User: A phenylalanine near the end of my target, a DUF2802 domain-containing protein, touches two helices of a 71-residue minibinder. What makes a better binder here?

Target: MIKGILKQRKKTGKIKEADRLLQLELSEIEELSSLLMSRVDTRVRALNEVEQRLDEKIEILENLLIKAENILQEPVSTLDYRYKEVVLLSRKGLKIEEIASLLDIPGGEVEFIINMNA

Starting binder: SDELLERLADLLEEYVQTGDPEVLAEFNRAYREILDSPDVTEEEKEIARRLLKMAHALYLAVREEERRRRQ

Modelled complex:
């Protein structure tokens, strides 16, 4: 009887040791999970800040466009005849440099217009 | 990718303020970087295309303003 009780206590002791080791591993996992969640939260906040600045910049640019159209006393879209000429020449196969020379437009501007239609 | 879009918008604002064709050339390169990037979503590329359309309109306004000042 007493020896049987002692065998149970030894087996219980190994179970307690295994349980203690498991609890240590679970604690490490919980700590790592908390650190990961904090890093994710920090990154999400940073991305939200960039998105907000982008939206503000886009609004500024839209307001500048409205102001420009008021100064010109017509919608800017009605002033697109340069676009049409550049696009037509590009579709005919002229290179950026050739279009720039022919229309007397800087090459960076010609490429810019072509990017609109690419 | 939002950082790339923010740079694109910053370059456009700088062009409007300066009229400098070198800034416009930098805009072209930044735009191409966005379109060629595998890390940029199609939704973000659509935002870049909208910025390009705004850029073309603002370019026309800048050129017309410069033309009127020379009169």
């Amino acid at each position: 009887m007493i020896k049987g009780i002692l065998k149970q206590r030894k087996k219980t002791g190994k179970i307690k040791e295994a349980d203690r080791l498991l609890q240590l591993e679970l604690s490490e996992i919980e700590e790592l999970s908390s650190l990961l969640m904090s890093r994710v939260d920090t990154r999400v906040r940073a991305l939200n800040e960039v998105e907000q600045r982008l939206d503000e910049k886009i609004e500024i640019l839209e307001n500048l466009l409205i102001k420009a159209e008021n100064i010109l006393q017509e919608p800017v879209s009605t002033l697109d005849y340069r676009y049409k000429e550049v696009v037509l020449l590009s579709r005919k196969g002229l290179k950026i440099e050739e279009i720039a020379s022919l229309l007397d437009i800087p090459g960076g501007e010609v490429e810019f217009i072509i990017n609109m239609n690419a | 990718s939002d950082e790339l879009l923010e740079r694109l918008a910053d370059l456009l604002e700088e062009y409007v303020q300066t009229g400098d064709p070198e800034v416009l050339a930098e805009f072209n390169r930044a735009y191409r970087e966005i379109l060629d990037s595998p890390d940029v979503t199609e939704e973000e590329k659509e935002i870049a295309r909208r910025l390009l359309k705004m850029a073309h309109a603002l370019y026309l306004a800048v050129r017309e303003e410069e033309r009127r000042r020379r009169q």

Expert: That is target Phe112, which meets binder helices 2 and 3, while helix 1 follows the target from Val50 to Leu61. The structures and binding effects here are a prediction model's estimates, presumably reasonable but unmeasured.

User: What does the binder swap N28D do?

Expert: It is predicted to be neutral and is not kept. This helix 2 position trades a hydrogen bond to the backbone of target Gly108 for one to Asn115, leaves Phe112, and puts a negative charge near Glu111.

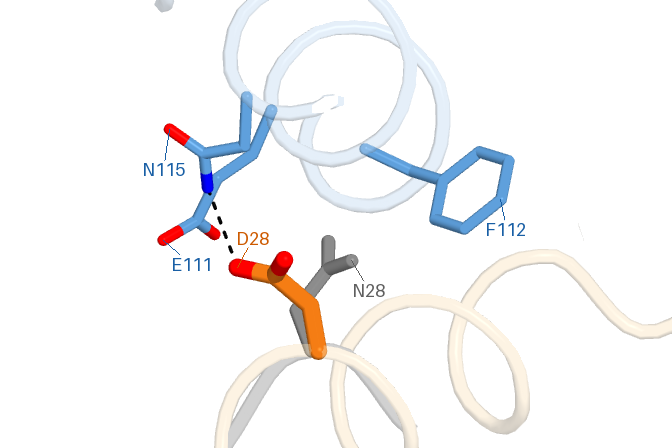
N28D beside target Glu111, Phe112 and Asn115, with the old side chain gray, the new one orange and target residues blue. In every panel, a dashed line is a polar contact in that particular model; the discussion ignores those that don't recur across predictions.

User: And E13I, on helix 1?

Expert: This mutant outperforms the start in silico and becomes the best design so far. Glutamate forms a salt bridge with target Lys57, whereas isoleucine rests against Lys57, Ile60 and Leu61. Covering that greasy patch seems worth more than the charge pair.

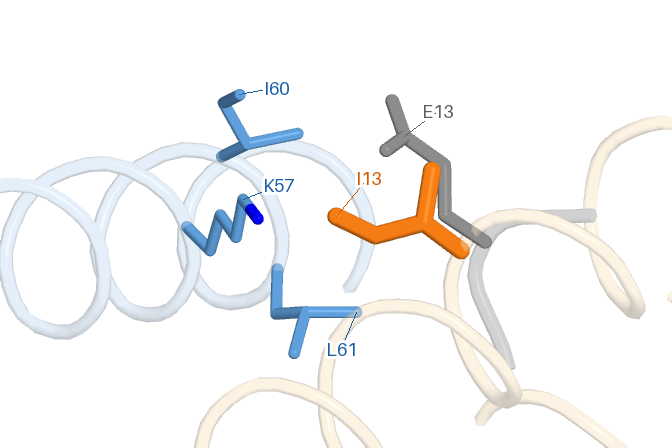
E13I with target Lys57, Ile60 and Leu61.

User: What about R32K?

Expert: Predicted binding is unchanged, so arginine stays. On helix 2, it only grazes target Glu111, while lysine, also positive, makes a salt bridge there with no evident gain.

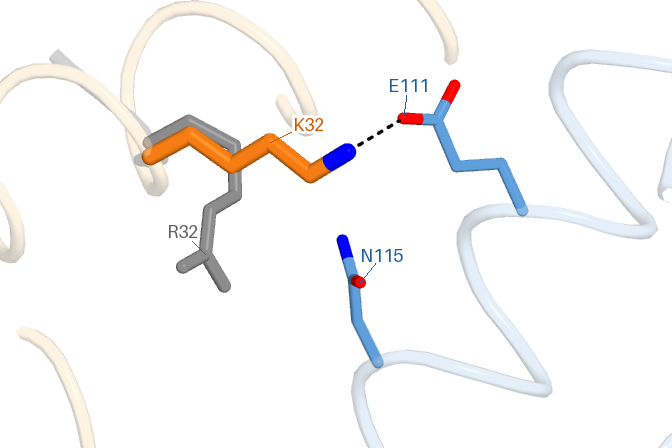
R32K with target Glu111 and Asn115.

User: H56I, on helix 3?

Expert: It ties in silico and is set aside. Isoleucine still touches target Tyr83 and Phe112 but loses Met116 and histidine's hydrogen bond to Tyr83, so that bond looks dispensable.

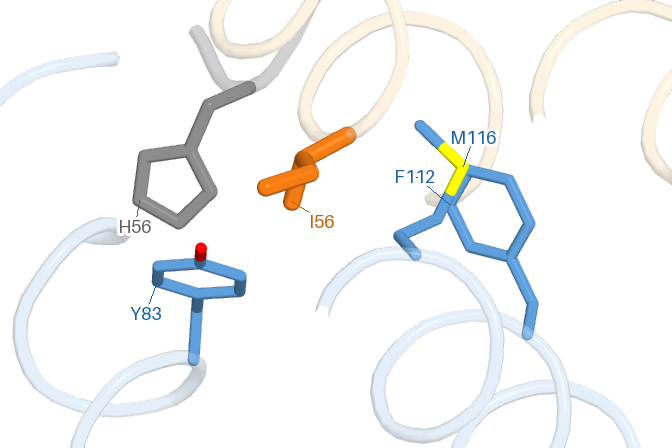
H56I with target Tyr83, Phe112 and Met116.

User: How about H56F/L60Q?

Expert: The pair is predicted to be neutral, and neither swap stays. Phenylalanine preserves histidine's packing against target Tyr83, Phe112 and Met116. One turn along, glutamine retains leucine's contacts with target Leu72 and Leu79 and adds Val76.

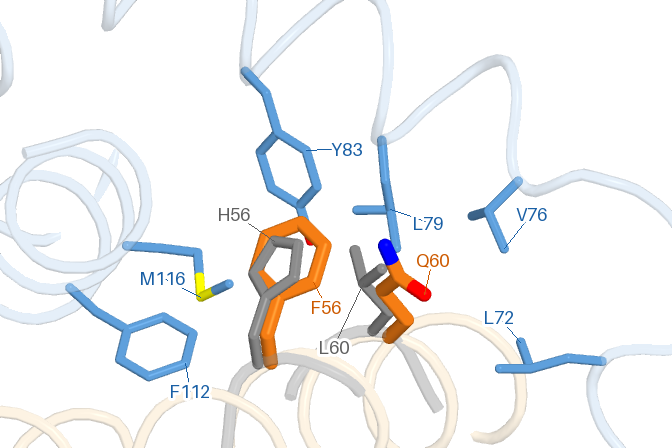
H56F/L60Q with target Leu72, Val76, Leu79, Tyr83, Phe112 and Met116.

User: What does A9Y do?

Expert: It is predicted to impair binding severely. Alanine skims target Leu54, Lys57 and Leu61; tyrosine presses on all three plus Ile58, while binder Glu3 and Leu5 lose their contacts. The ring probably crowds helix 1 out of position.

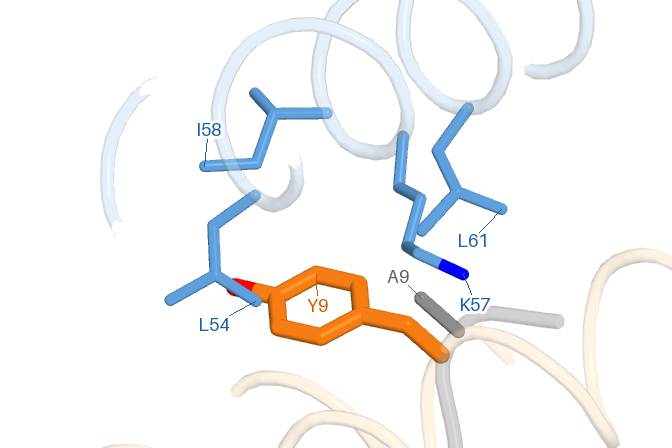
A9Y with target Leu54, Lys57, Ile58 and Leu61.

User: And Y59Q/R63P?

Expert: This mutant underperforms badly in silico. Binder Tyr59 touches target Tyr83, Glu109 and Phe112, but glutamine holds only Phe112. Target Glu109 loses both its hydrogen bond to the tyrosine and its salt bridge to binder Arg63. Proline may also distort helix 3, and either swap could be responsible.

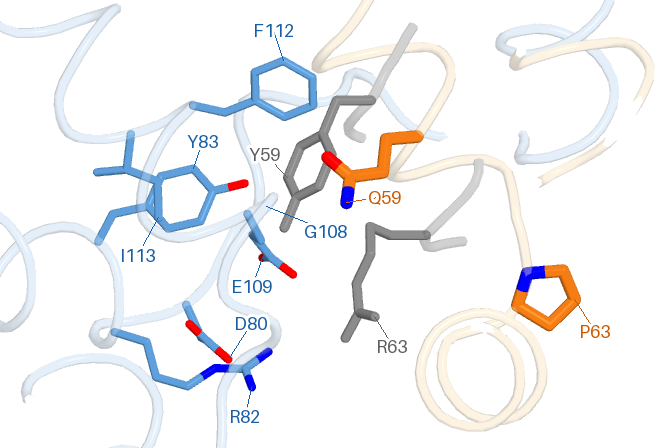
Y59Q/R63P with target Asp80, Arg82, Tyr83, Gly108, Glu109, Phe112 and Ile113.

User: V16L, on helix 1?

Expert: The prediction is neutral, so valine remains. It sits against target Leu64, whereas leucine, though larger, only brushes Leu61 and Leu64.

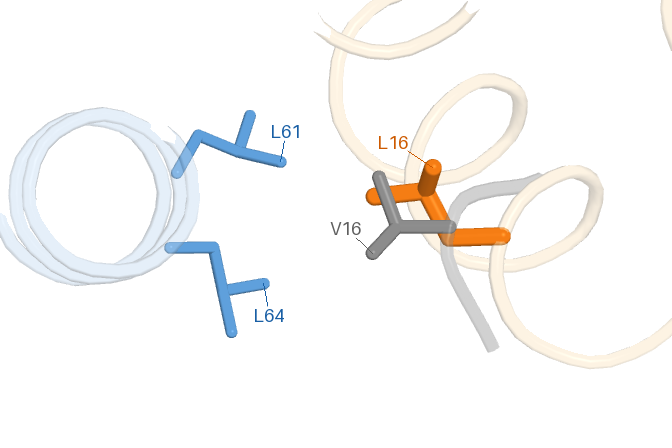
V16L with target Leu61 and Leu64.

User: What about E64F?

Expert: It performs about equally in silico and is dropped. This helix 3 position moves from target Ile71 to Leu72 and Leu79, while binder Arg68 loses a hydrogen bond to the target backbone, perhaps offsetting the new packing.

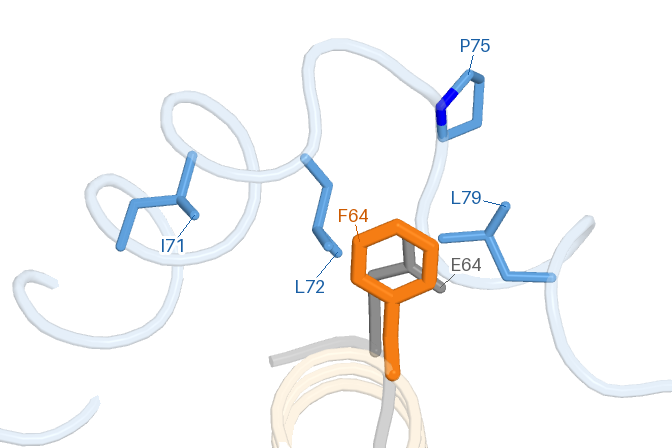
E64F with target Ile71, Leu72, Pro75 and Leu79.

User: And L58Y/Y59W?

Expert: Together they are predicted to be strongly deleterious. Beforehand, binder Leu58 nestles against target Leu64 and Leu65, and binder Tyr59 against target Tyr83, Glu109 and Phe112. The mutant cannot be placed reliably, so overcrowding is only a guess.

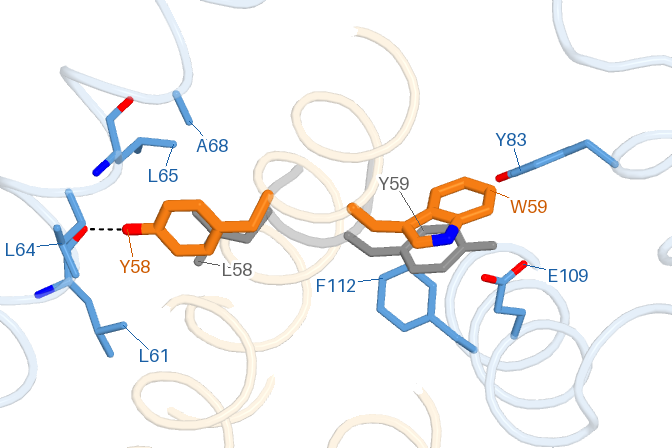
L58Y/Y59W with target Leu61, Leu64, Leu65, Ala68, Tyr83, Glu109 and Phe112.

User: How does D2L/L52Y fare?

Expert: It is predicted to improve binding, and both swaps join E13I in the best design so far. On helix 1, leucine lies against target Val50 and Glu51, removing aspartate's like charge beside the latter. On helix 3, tyrosine meets target Phe112 and Asn115, where leucine meets Phe112 and Met116. Less repulsion, aromatic packing or both could explain the gain.

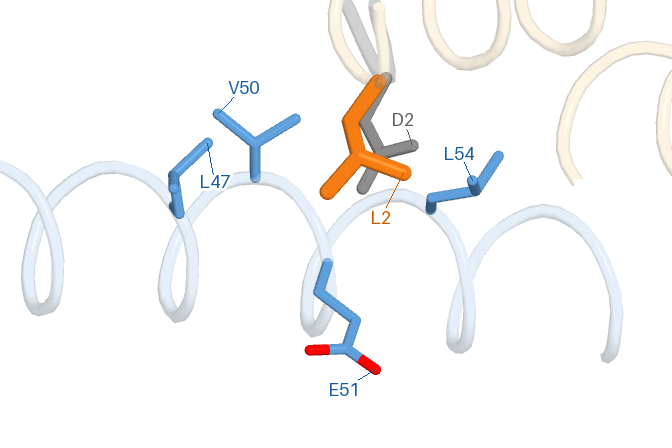
D2L with target Leu47, Val50, Glu51 and Leu54.

User: What about L60Q alone?

Expert: It comes out level in silico and is not adopted. Leucine leans on target Leu72, which glutamine hardly reaches. Binder Glu64 picks up that contact, possibly compensating.

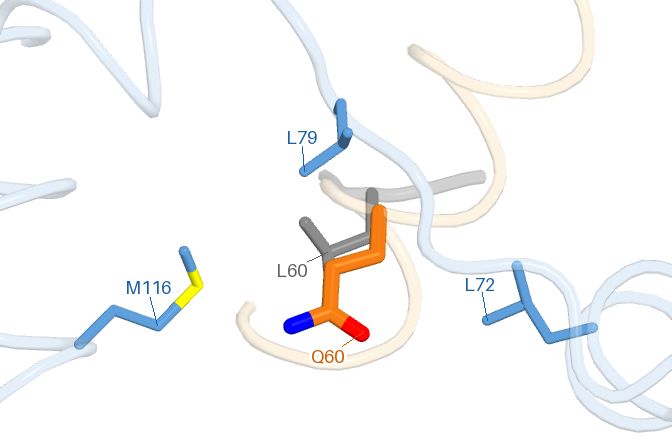
L60Q with target Leu72, Leu79 and Met116.

User: And H56V/R63N?

Expert: This mutant underperforms in silico. Valine keeps histidine's contact with target Met116, but asparagine loses arginine's salt bridges to target Asp80 and Glu109. The lost charge is a plausible cause, though neither swap is tested alone.

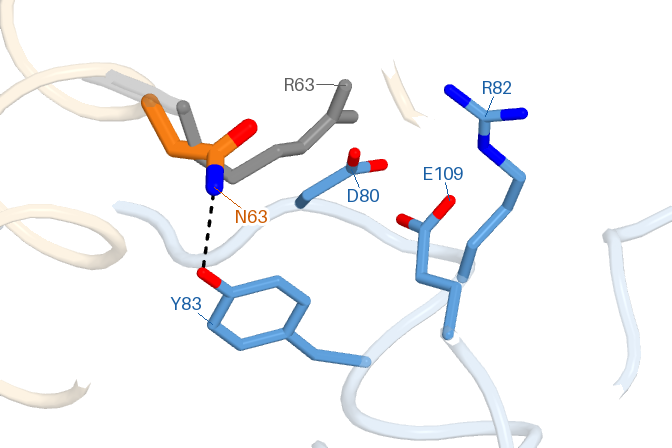
R63N with target Asp80, Arg82, Tyr83 and Glu109.

User: What does V16Q do?

Expert: It is predicted to be deleterious. Both side chains touch target Leu64, so the contacts don't explain it. Since leucine is tolerated here, a polar amide may simply suit this oily surface poorly.

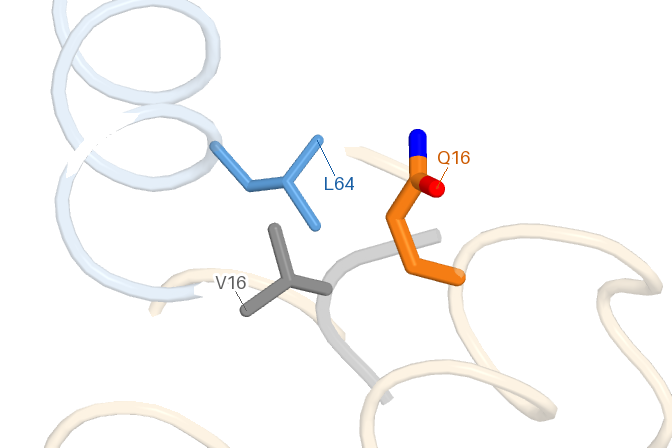
V16Q with target Leu64.

User: R50P, on helix 3?

Expert: The swap is predicted to impair binding. Arginine's salt bridge to target Glu62 disappears, and proline makes no lasting contact. Lacking a backbone amide hydrogen, it may also weaken the helix.

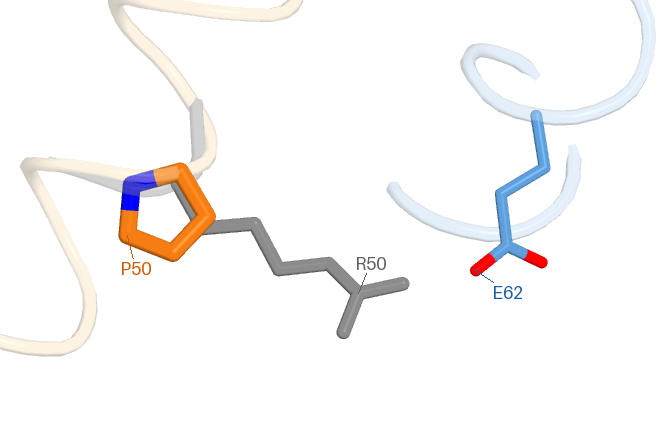
R50P with target Glu62.

User: And R68Q?

Expert: It is predicted to be neutral, so arginine stays. Glutamine gives up a hydrogen bond to the backbone of target Ile71 and a salt bridge to Glu74. Near the binder's tip, these may be too exposed to matter much.

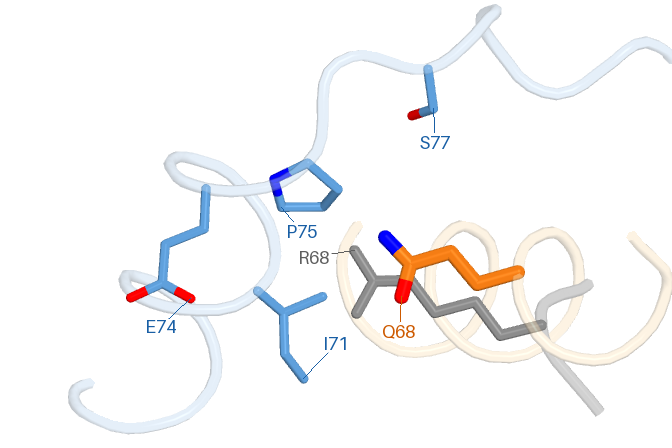
R68Q with target Ile71, Glu74, Pro75 and Ser77.

User: How about L5F?

Expert: It outperforms the best design so far in silico and takes its place. Both residues pack against target Leu54 from helix 1, and the ring may cover it better. Elsewhere, binder Asn28 and His56 regain hydrogen bonds to target Gly108 and Tyr83, respectively.

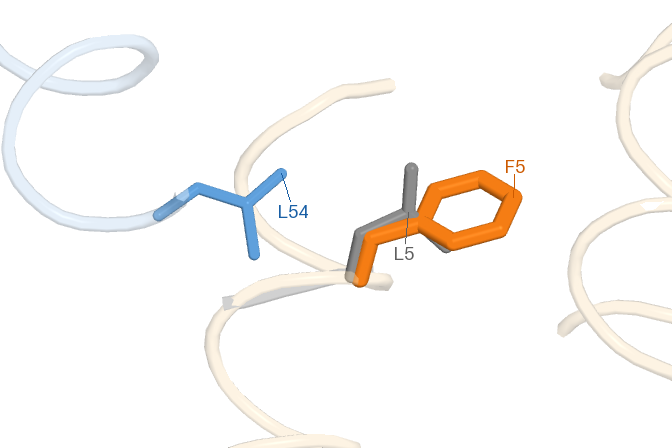
L5F with target Leu54.

User: And R32Q?

Expert: It is predicted to impair binding sharply. In this design binder Arg32 forms a salt bridge with target Glu111, while glutamine finds no stable partner. With lysine tolerated earlier, positive charge appears to be what counts.

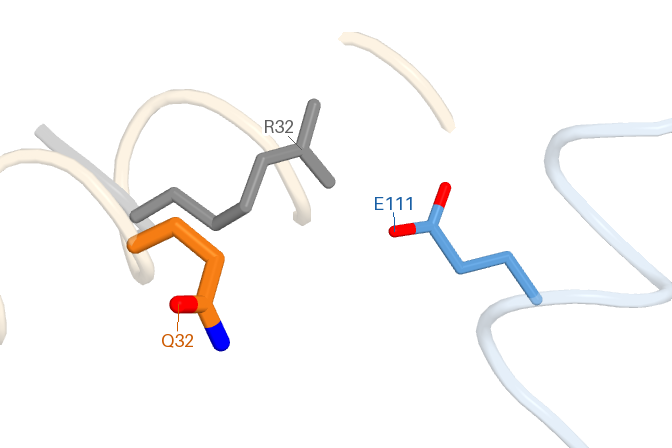
R32Q with target Glu111.

User: Which design is best overall?

Expert: D2L/L5F/E13I/L52Y, which far outperforms the start in silico and has a confidently predicted interface.

Its sequence: SLELFERLADLLIEYVQTGDPEVLAEFNRAYREILDSPDVTEEEKEIARRLYKMAHALYLAVREEERRRRQ

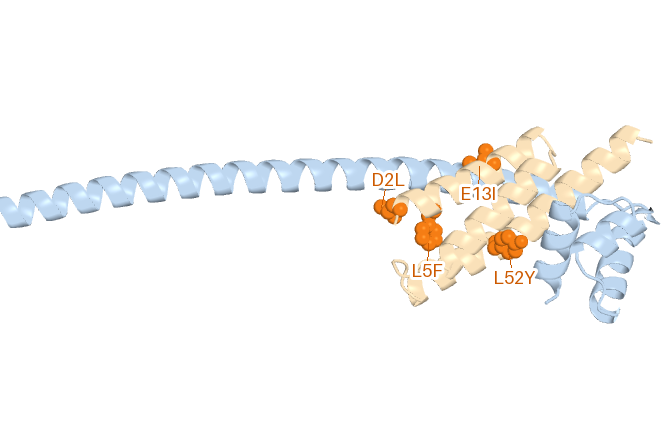
The final complex, with the target pale blue, the binder pale orange and side chains that differ from the start as orange spheres.

User: So what does this target want from a binder?

Expert: The predictions favor a hydrophobic face on helix 1: binder Phe5 on target Leu54, binder Ile13 on target Ile60 and Leu61, and valine or leucine at position 16 near target Leu64, with position 9 staying small. They also favor binder Leu2 and Tyr52, though only tested as a pair.

Around target Phe112, they favor aromatic packing bordered by positive charge, most clearly arginine or lysine at binder position 32, facing target Glu111. Binder Leu58, Tyr59 and Arg63 look worth keeping on the evidence of double swaps, while positions 28, 56, 60, 64 and 68 tolerate some change.

They disfavor a bulky ring at binder position 9, glutamine at 16 or 32, enlarging 58 and 59 together, and replacing helix 3's salt-bridging Arg50 or, probably, Arg63 with proline.